User: How does this starting nanobody sit on its target, a bacterial Imm33-like domain-containing protein?

Target: MTTDQRLIANRFSVDPVPPCEGAEIGVARNVRDDLWPVNGMRHPVTDGVAGWYIWAGETLSNASDFFVPLHVRHLREWCPVVFPYLALPPGWRFLLAPGYEDVWYDGDLLRPGIE

Starting nanobody: EVQLVESGGGLVQPGGSLRLSCAASGFSIFFYNMYWVRQAPGKGLEWVSEIGPPLFTLKYADSVEGRFTISRDNAKNTLYLQMNSLRPEDTAVYYCAKGNDPGGGDDDDFDSRGQGTLVTVSS

Backbone model:
Amino acid sequence: MTTDQRLIANRFSVDPVPPCEGAEIGVARNVRDDLWPVNGMRHPVTDGVAGWYIWAGETLSNASDFFVPLHVRHLREWCPVVFPYLALPPGWRFLLAPGYEDVWYDGDLLRPGIE
Amino acid sequence: EVQLVESGGGLVQPGGSLRLSCAASGFSIFFYNMYWVRQAPGKGLEWVSEIGPPLFTLKYADSVEGRFTISRDNAKNTLYLQMNSLRPEDTAVYYCAKGNDPGGGDDDDFDSRGQGTLVTVSS
Repeated sequence: MTTDQRLIANRFSVDPVPPCEGAEIGVARNVRDDLWPVNGMRHPVTDGVAGWYIWAGETLSNASDFFVPLHVRHLREWCPVVFPYLALPPGWRFLLAPGYEDVWYDGDLLRPGIE
Repeated sequence: EVQLVESGGGLVQPGGSLRLSCAASGFSIFFYNMYWVRQAPGKGLEWVSEIGPPLFTLKYADSVEGRFTISRDNAKNTLYLQMNSLRPEDTAVYYCAKGNDPGGGDDDDFDSRGQGTLVTVSS
């Protein structure tokens, strides 16, 4: 767990859940397009999966090829701004833009099969 | 090795309910569209429902909408189908299936499906 991840967890008073080094996350290709805001939401952790979905822009696409699996270690190249938030536990969300941060809990992410 | 194991089928009277489960292994359902499809006796395969990542986008065949609910539990790597108000025409072998592309898709292809679980709706 990085120092920045620890600082973010402390700031929001959560017990951090750092992603496993080799775990995968779902990342939209558009995070590389200099779009804002950048969004993240964390579902439950499972074996080999860190639970994150991360995308850029105001619209979450329903296209099935919008997200791709990416190892957490490669996210530093694709979208470095989100890396400090990756230890937020399951159920947490973030929205980041220049000069703006929103981090909140969404318990619906922890419930099976809920829209 | 991708495996899908359906369970929860059985004999039920019209108007009854069943909950089907599909235990997945060899891949994480987190990244894929997951489907329920069915095959009635003497008929072809019929798409019933699908659920896509990441917001669990839900789609249903017109014949089941309002009666069936698809869901997933990513932590247990398990897909569910809650079937309510069952009718004799719902009698079929039900299969779960894994989509082809990580991240999901509007693609109709099914790479893998299980052996199925039989649902019989009869008086």

Reply: All structures and outcomes here are computed rather than measured, so real binding may differ. Numbering runs sequentially along each chain, not by an antibody scheme.

In the binder's CDR1, Phe30 lies against target His43, Val49, Gly51 and Tyr53, with a backbone hydrogen bond to that tyrosine. Its neighbor Phe31 covers target Glu24, Ile25, Gly26, Val49 and Pro69. In CDR2, Pro54 nestles among target Met41, Tyr53, Leu60 and Phe67, and its backbone hydrogen-bonds to target His43. Binder Pro53, Leu55 and Phe56 flank it, while Pro102 in CDR3 meets target Pro69.

User: What does the mutation G104K do?

Reply: G104K is computed to be neutral, so the starting design remains the incumbent, the best so far. Gly104 in CDR3 only grazes target Ser64 and Asp65, and the lysine finds no lasting partner for its charge.

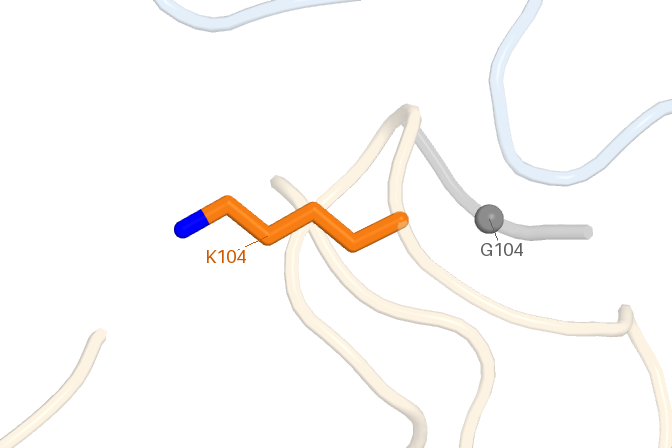
G104K is shown with the old residue in gray and the new in orange; target residues, blue in other close-ups, are too distant to draw. Only one of the repeated predictions is pictured each time, with dashes for its possible hydrogen bonds; a bond that most other predictions lack is treated as absent in the text.

User: What about F30R, N33T and P54M together?

Reply: This variant is computed to be strongly unfavorable. It cannot be placed reliably on the target, so its contacts are unknown. It replaces two well-packed binder residues, Phe30 and Pro54, along with Asn33, which brushes target Ser64. Lost nonpolar packing is a plausible cause, but no single mutation can be blamed.

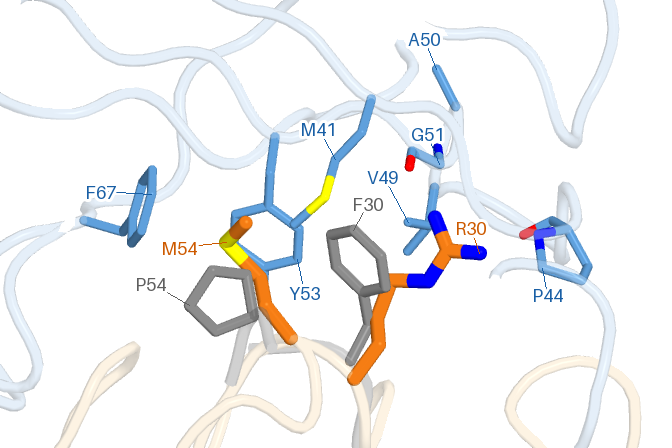
P54M and F30R are laid onto the earlier pose near target Met41, Val49, Gly51, Tyr53 and Phe67.

User: How does G104S fare?

Reply: The computed effect of G104S is negligible. Serine offers a hydroxyl, yet it makes no stable contact where the glycine skims target Ser64 and Asp65.

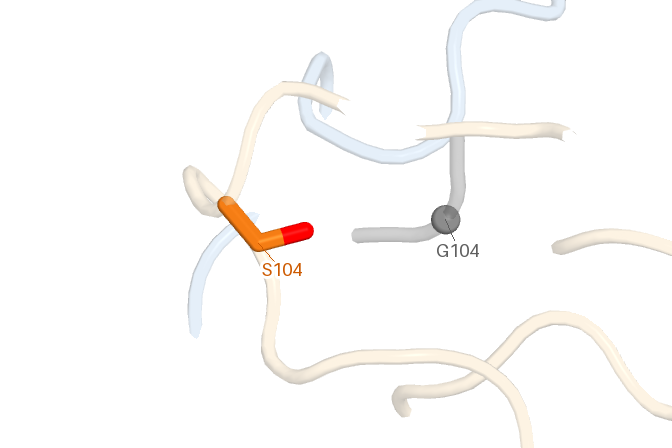
G104S is shown with no target residue close enough to draw.

User: And P54L with P102N and G105A?

Reply: The combination is computed to be about even with the incumbent and is not kept. In a shifted pose, binder Leu54 retains target Tyr53, Leu60 and Phe67 and trades Met41 for Trp55. Binder Asn102 loses the proline's contact with target Pro69, and Ala105 has no steady partner. The patch seems able to accept another nonpolar residue, at least alongside these mutations.

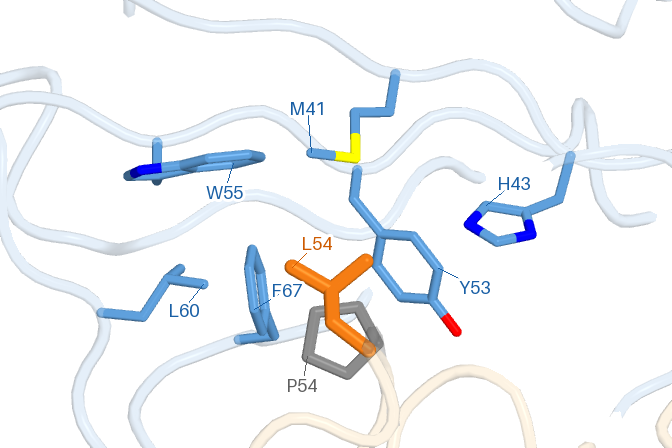
P54L is shown among target Met41, His43, Tyr53, Trp55, Leu60 and Phe67.

User: What happens with F31Y, L55H and G104T?

Reply: Together they are computed to be unfavorable, and no dependable pose emerges. The variant adds a hydroxyl to binder Phe31 and puts a more polar ring in place of Leu55, which rests on target Met41 and Leu60. Either could disturb nonpolar packing, but the three effects are not separated.

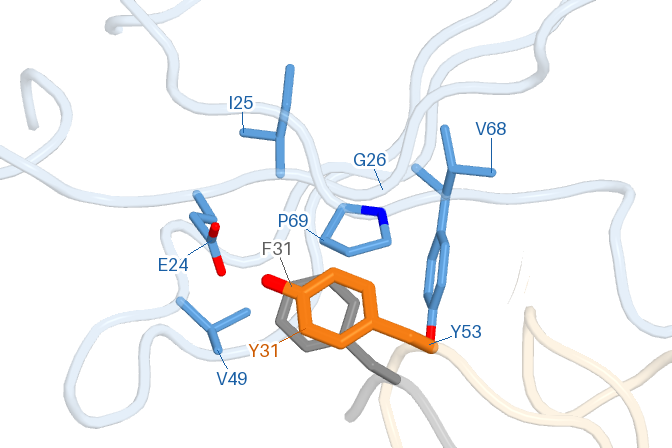
F31Y is shown near target Glu24, Ile25, Gly26, Val49 and Pro69.

User: What comes of P53A?

Reply: P53A is computed to be strongly favorable and becomes the incumbent. Binder Pro53 presses against target Tyr53, whereas alanine hardly reaches it, and Asp106 in CDR3 gains a hydrogen bond to target Asn62. The local contacts do not explain so large a gain. Perhaps removing the rigid ring lets the loops settle differently in this background.

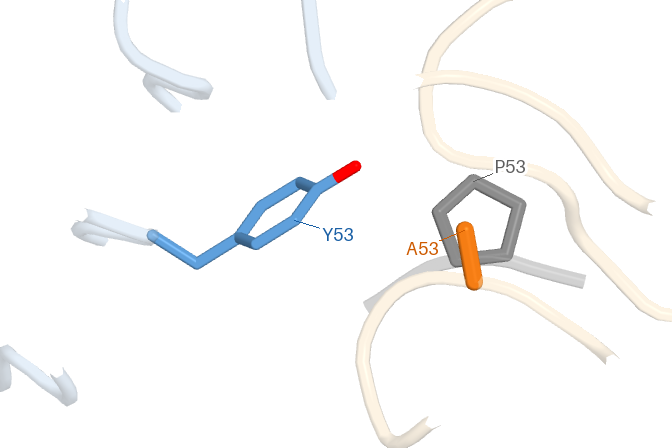
P53A is shown beside target Tyr53.

User: How does G104D do on that design?

Reply: Here G104D is computed to be unfavorable. The glycine lightly touches target Ala63 and Ser64, while the aspartate grazes target Asp65. Binder Asp101 loses its hydrogen bond to target Ser64, as does binder Asp106 with target Asn62. Another negative charge may unsettle this acidic loop while it is engaged with the target.

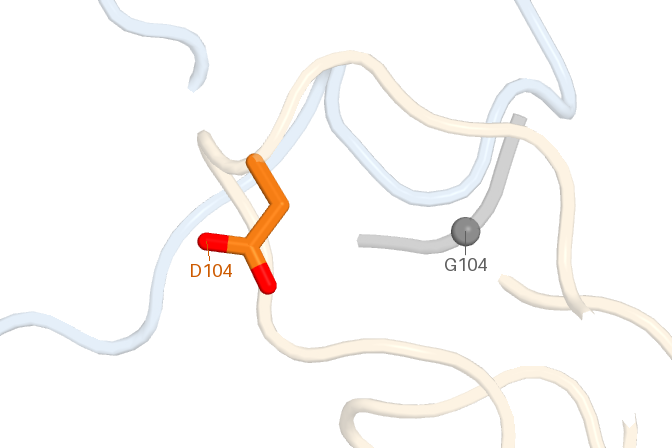
G104D is shown with no target residue in drawing range.

User: What about G52I, A53P and P102A?

Reply: This set is computed to be favorable, and all three are carried forward. The pose shifts, and binder Ile52 rests against target Asn62, where glycine has no stable contact. The restored binder Pro53 again meets target Tyr53, while binder Ala102 gives up target Pro69 and just brushes Asp65.

In CDR1, Tyr32 now covers target Pro69, and Asn33 hydrogen-bonds to the backbone of target Asn62 and takes over target Ser64 from binder Asp101. Contacts thus pass from CDR3 to the other loops, though this variant alone cannot apportion the credit.

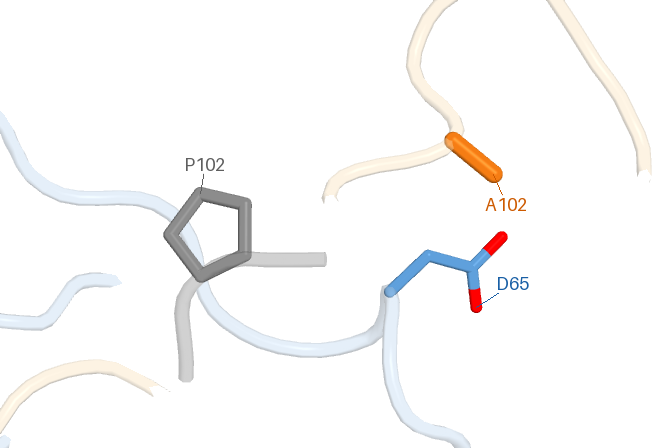
P102A is shown near target Asp65.

User: What do S28G, P54A and L55Y give?

Reply: They are computed to be strongly unfavorable. Binder Gly28 loses the serine's faint touch on target Val49. In a shifted pose, binder Ala54 still meets target Tyr53, Leu60 and Phe67 and adds Met41, but lacks the Trp55 contact and the backbone hydrogen bond to His43. Binder Tyr55 lies on target Leu60 instead of Met41. A poorer CDR2 fit is a reasonable inference, with no one mutation singled out.

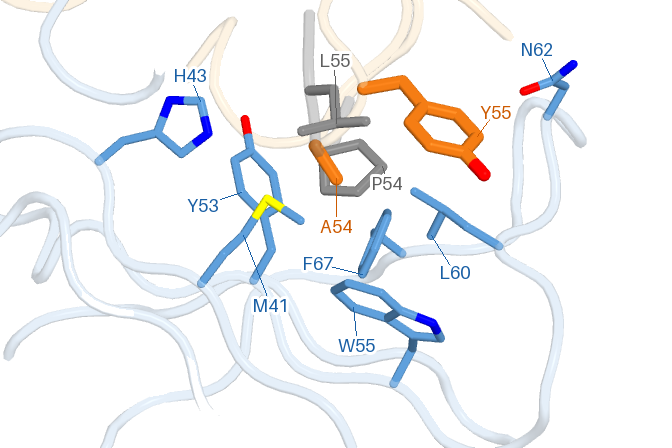
P54A and L55Y are shown with target Met41, His43, Tyr53, Trp55, Leu60 and Phe67.

User: And F31Y by itself?

Reply: Alone, F31Y is computed to be strongly unfavorable. The tyrosine gains a hydrogen bond to the backbone of target Ile25 but loses the phenylalanine's packing against target Glu24 and Val49. The pose moves, and binder Tyr32 and Asn33 lose their new contacts. Accommodating the hydroxyl apparently costs more than its hydrogen bond returns.

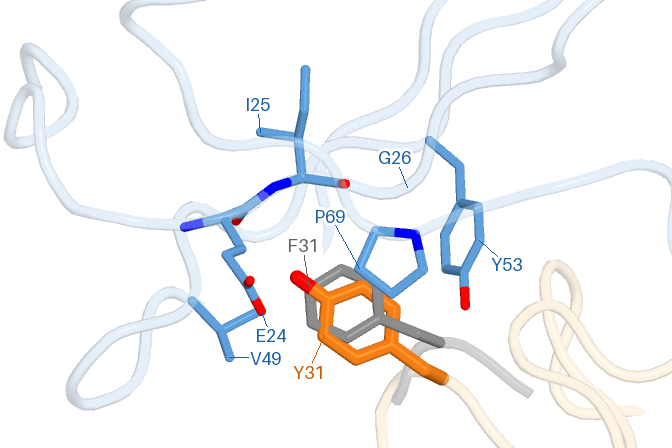
F31Y is shown among target Glu24, Ile25, Gly26, Val49, Tyr53 and Pro69.

User: How about N33H, P54L and D101N?

Reply: The computed result is strongly unfavorable, with no trustworthy placement on the target. In the incumbent, binder Asn33 bonds to target Asn62, binder Pro54 fills the nonpolar patch, and binder Asp101 only skims target Arg29 and Val68. Since P54L also appears in a neutral variant, the other mutations or the changed background may matter.

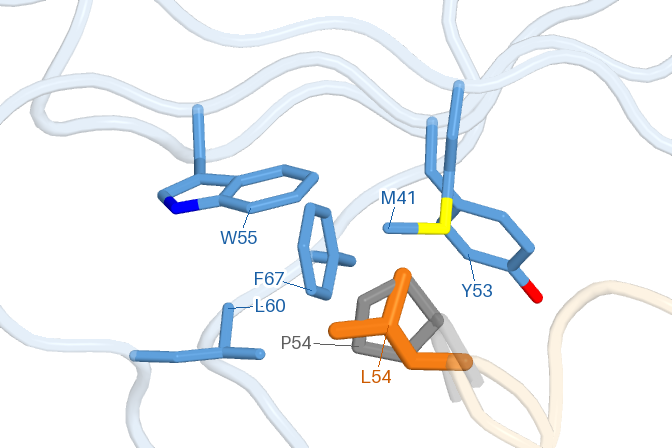
P54L is shown near target Met41, Tyr53, Trp55, Leu60 and Phe67.

User: What does F56P do?

Reply: F56P is computed to be favorable, making this variant the incumbent. Binder Phe56 leans on target His43 and Tyr53, whereas proline meets target Ile114, near the chain's end. Binder Phe30 adds target Trp52, binder Pro53 adds target Phe67, and framework Arg72 hydrogen-bonds to target Tyr53, although binder Tyr32 leaves target Pro69. The compact ring may let its neighbors seat more closely.

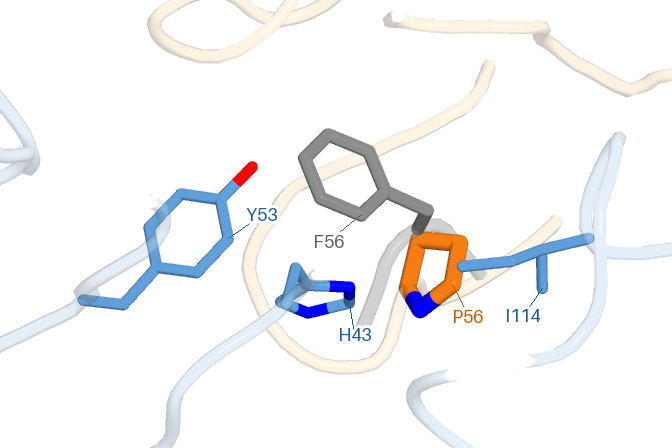
F56P is shown with target His43, Tyr53 and Ile114.

User: And L58K?

Reply: L58K is computed to make no real difference and is not kept. Leucine scarcely reaches target Glu115, while lysine hydrogen-bonds to its backbone, and binder Arg72 gains a salt bridge to the same residue. Polar contacts with a probably mobile chain end may be worth little.

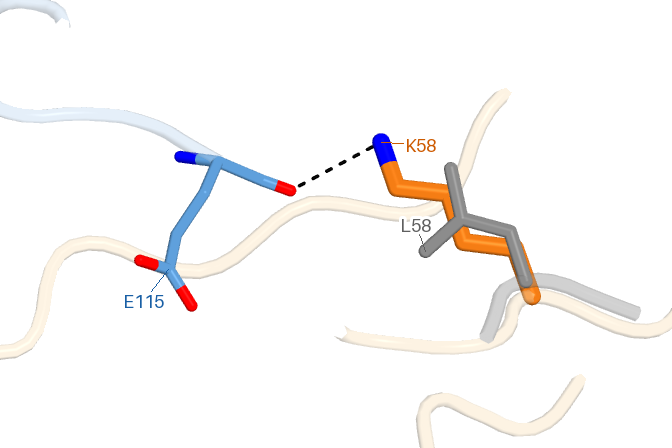
L58K is shown beside target Glu115.

User: What is the effect of P54R?

Reply: P54R is computed to be strongly unfavorable. Arginine keeps target Tyr53 and Phe67 and hydrogen-bonds to the backbones of target Ser61, Asn62 and Ala63. However, it gives up the proline's contacts with target Met41, Trp55 and Leu60 and the bond to His43, and binder Pro53 loses its packing too. The new polar bonds seem a poor exchange for a snug nonpolar fit.

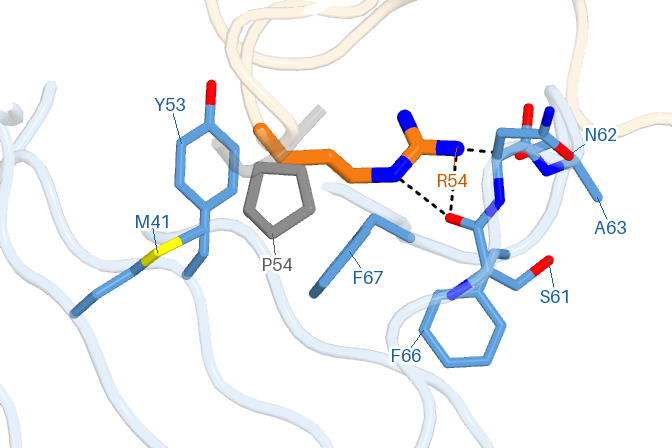
P54R is shown with target Met41, Tyr53, Ser61, Asn62, Ala63 and Phe67.

User: How does G104A compare?

Reply: G104A is computed to be neutral, leaving the incumbent in place. Neither glycine nor alanine holds a contact with the target here.

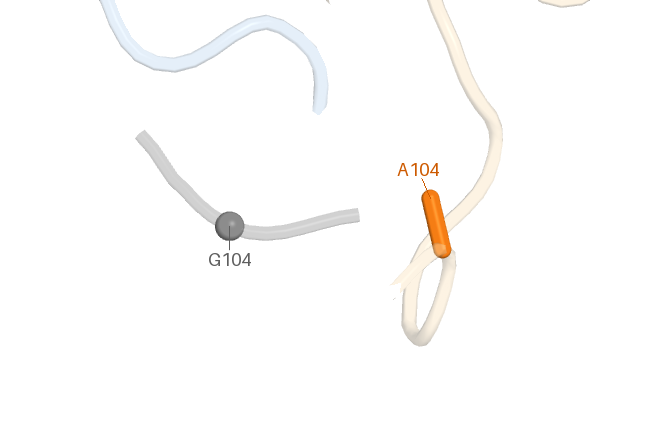
G104A is shown with no target residue near enough to include.

User: What about I52G?

Reply: This reversion is computed to be unfavorable, so binder Ile52 stays. Glycine loses the packing against target Asn62, with no other contact changing. This isolates the isoleucine's contribution and suggests that its contact is useful.

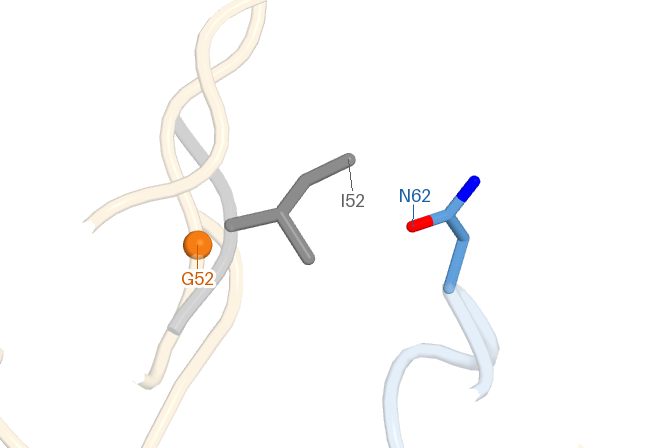
I52G is shown beside target Asn62.

User: And G104D on the present incumbent?

Reply: This time G104D is computed to be neutral, and it is not kept. Neither residue has a lasting target contact. The CDR3 hydrogen bonds lost with the earlier G104D are already absent, which may explain the different outcome.

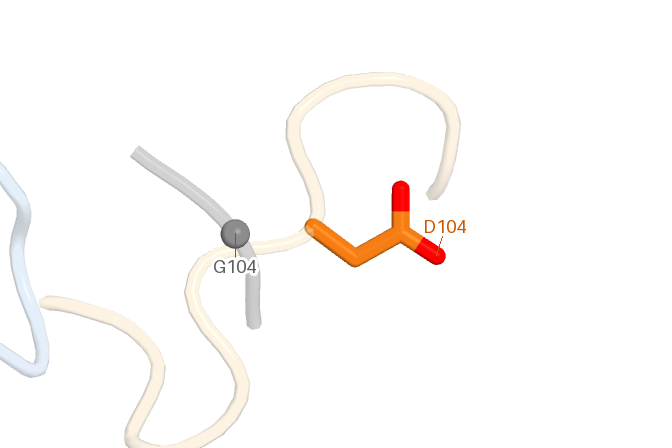
G104D is shown without target residues, none being close enough to draw.

User: Which design comes out best, and what does this target want from a binder?

Reply: The best design carries G52I, F56P and P102A, and is computed to be strongly favorable relative to the start.

Its sequence is: EVQLVESGGGLVQPGGSLRLSCAASGFSIFFYNMYWVRQAPGKGLEWVSEIIPPLPTLKYADSVEGRFTISRDNAKNTLYLQMNSLRPEDTAVYYCAKGNDAGGGDDDDFDSRGQGTLVTVSS

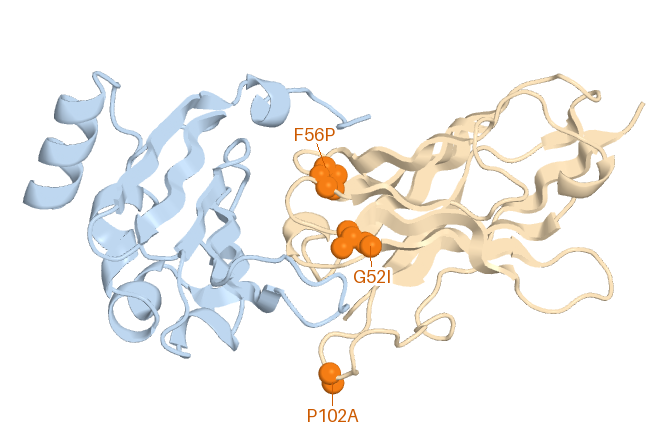
The final complex shows the target in pale blue and the binder in pale orange, with side chains that differ from the start as orange spheres.

The predictions favor two largely nonpolar anchors. In CDR1, Phe30 lies along target His43, Val49 and Gly51 to Tyr53, while Phe31 covers target Glu24 to Gly26, Val49 and Pro69. In CDR2, Pro54 fits among target Met41, Tyr53, Trp55, Leu60 and Phe67. Each anchor also makes a backbone hydrogen bond.

Around them, the predictions favor isoleucine over glycine at binder position 52, against target Asn62, and proline over phenylalanine at 56, against target Ile114. Binder Asn33 and Arg72 supply hydrogen bonds, though neither is tested alone. Binder position 53 may depend on context, since alanine helps greatly at the start but the best design has proline.

The clearest things to avoid are tyrosine at binder position 31 and arginine at 54, both of which gain hydrogen bonds at the expense of packing. Side chains at binder position 104 and added polar contacts with target Glu115 bring no predicted gain in binding.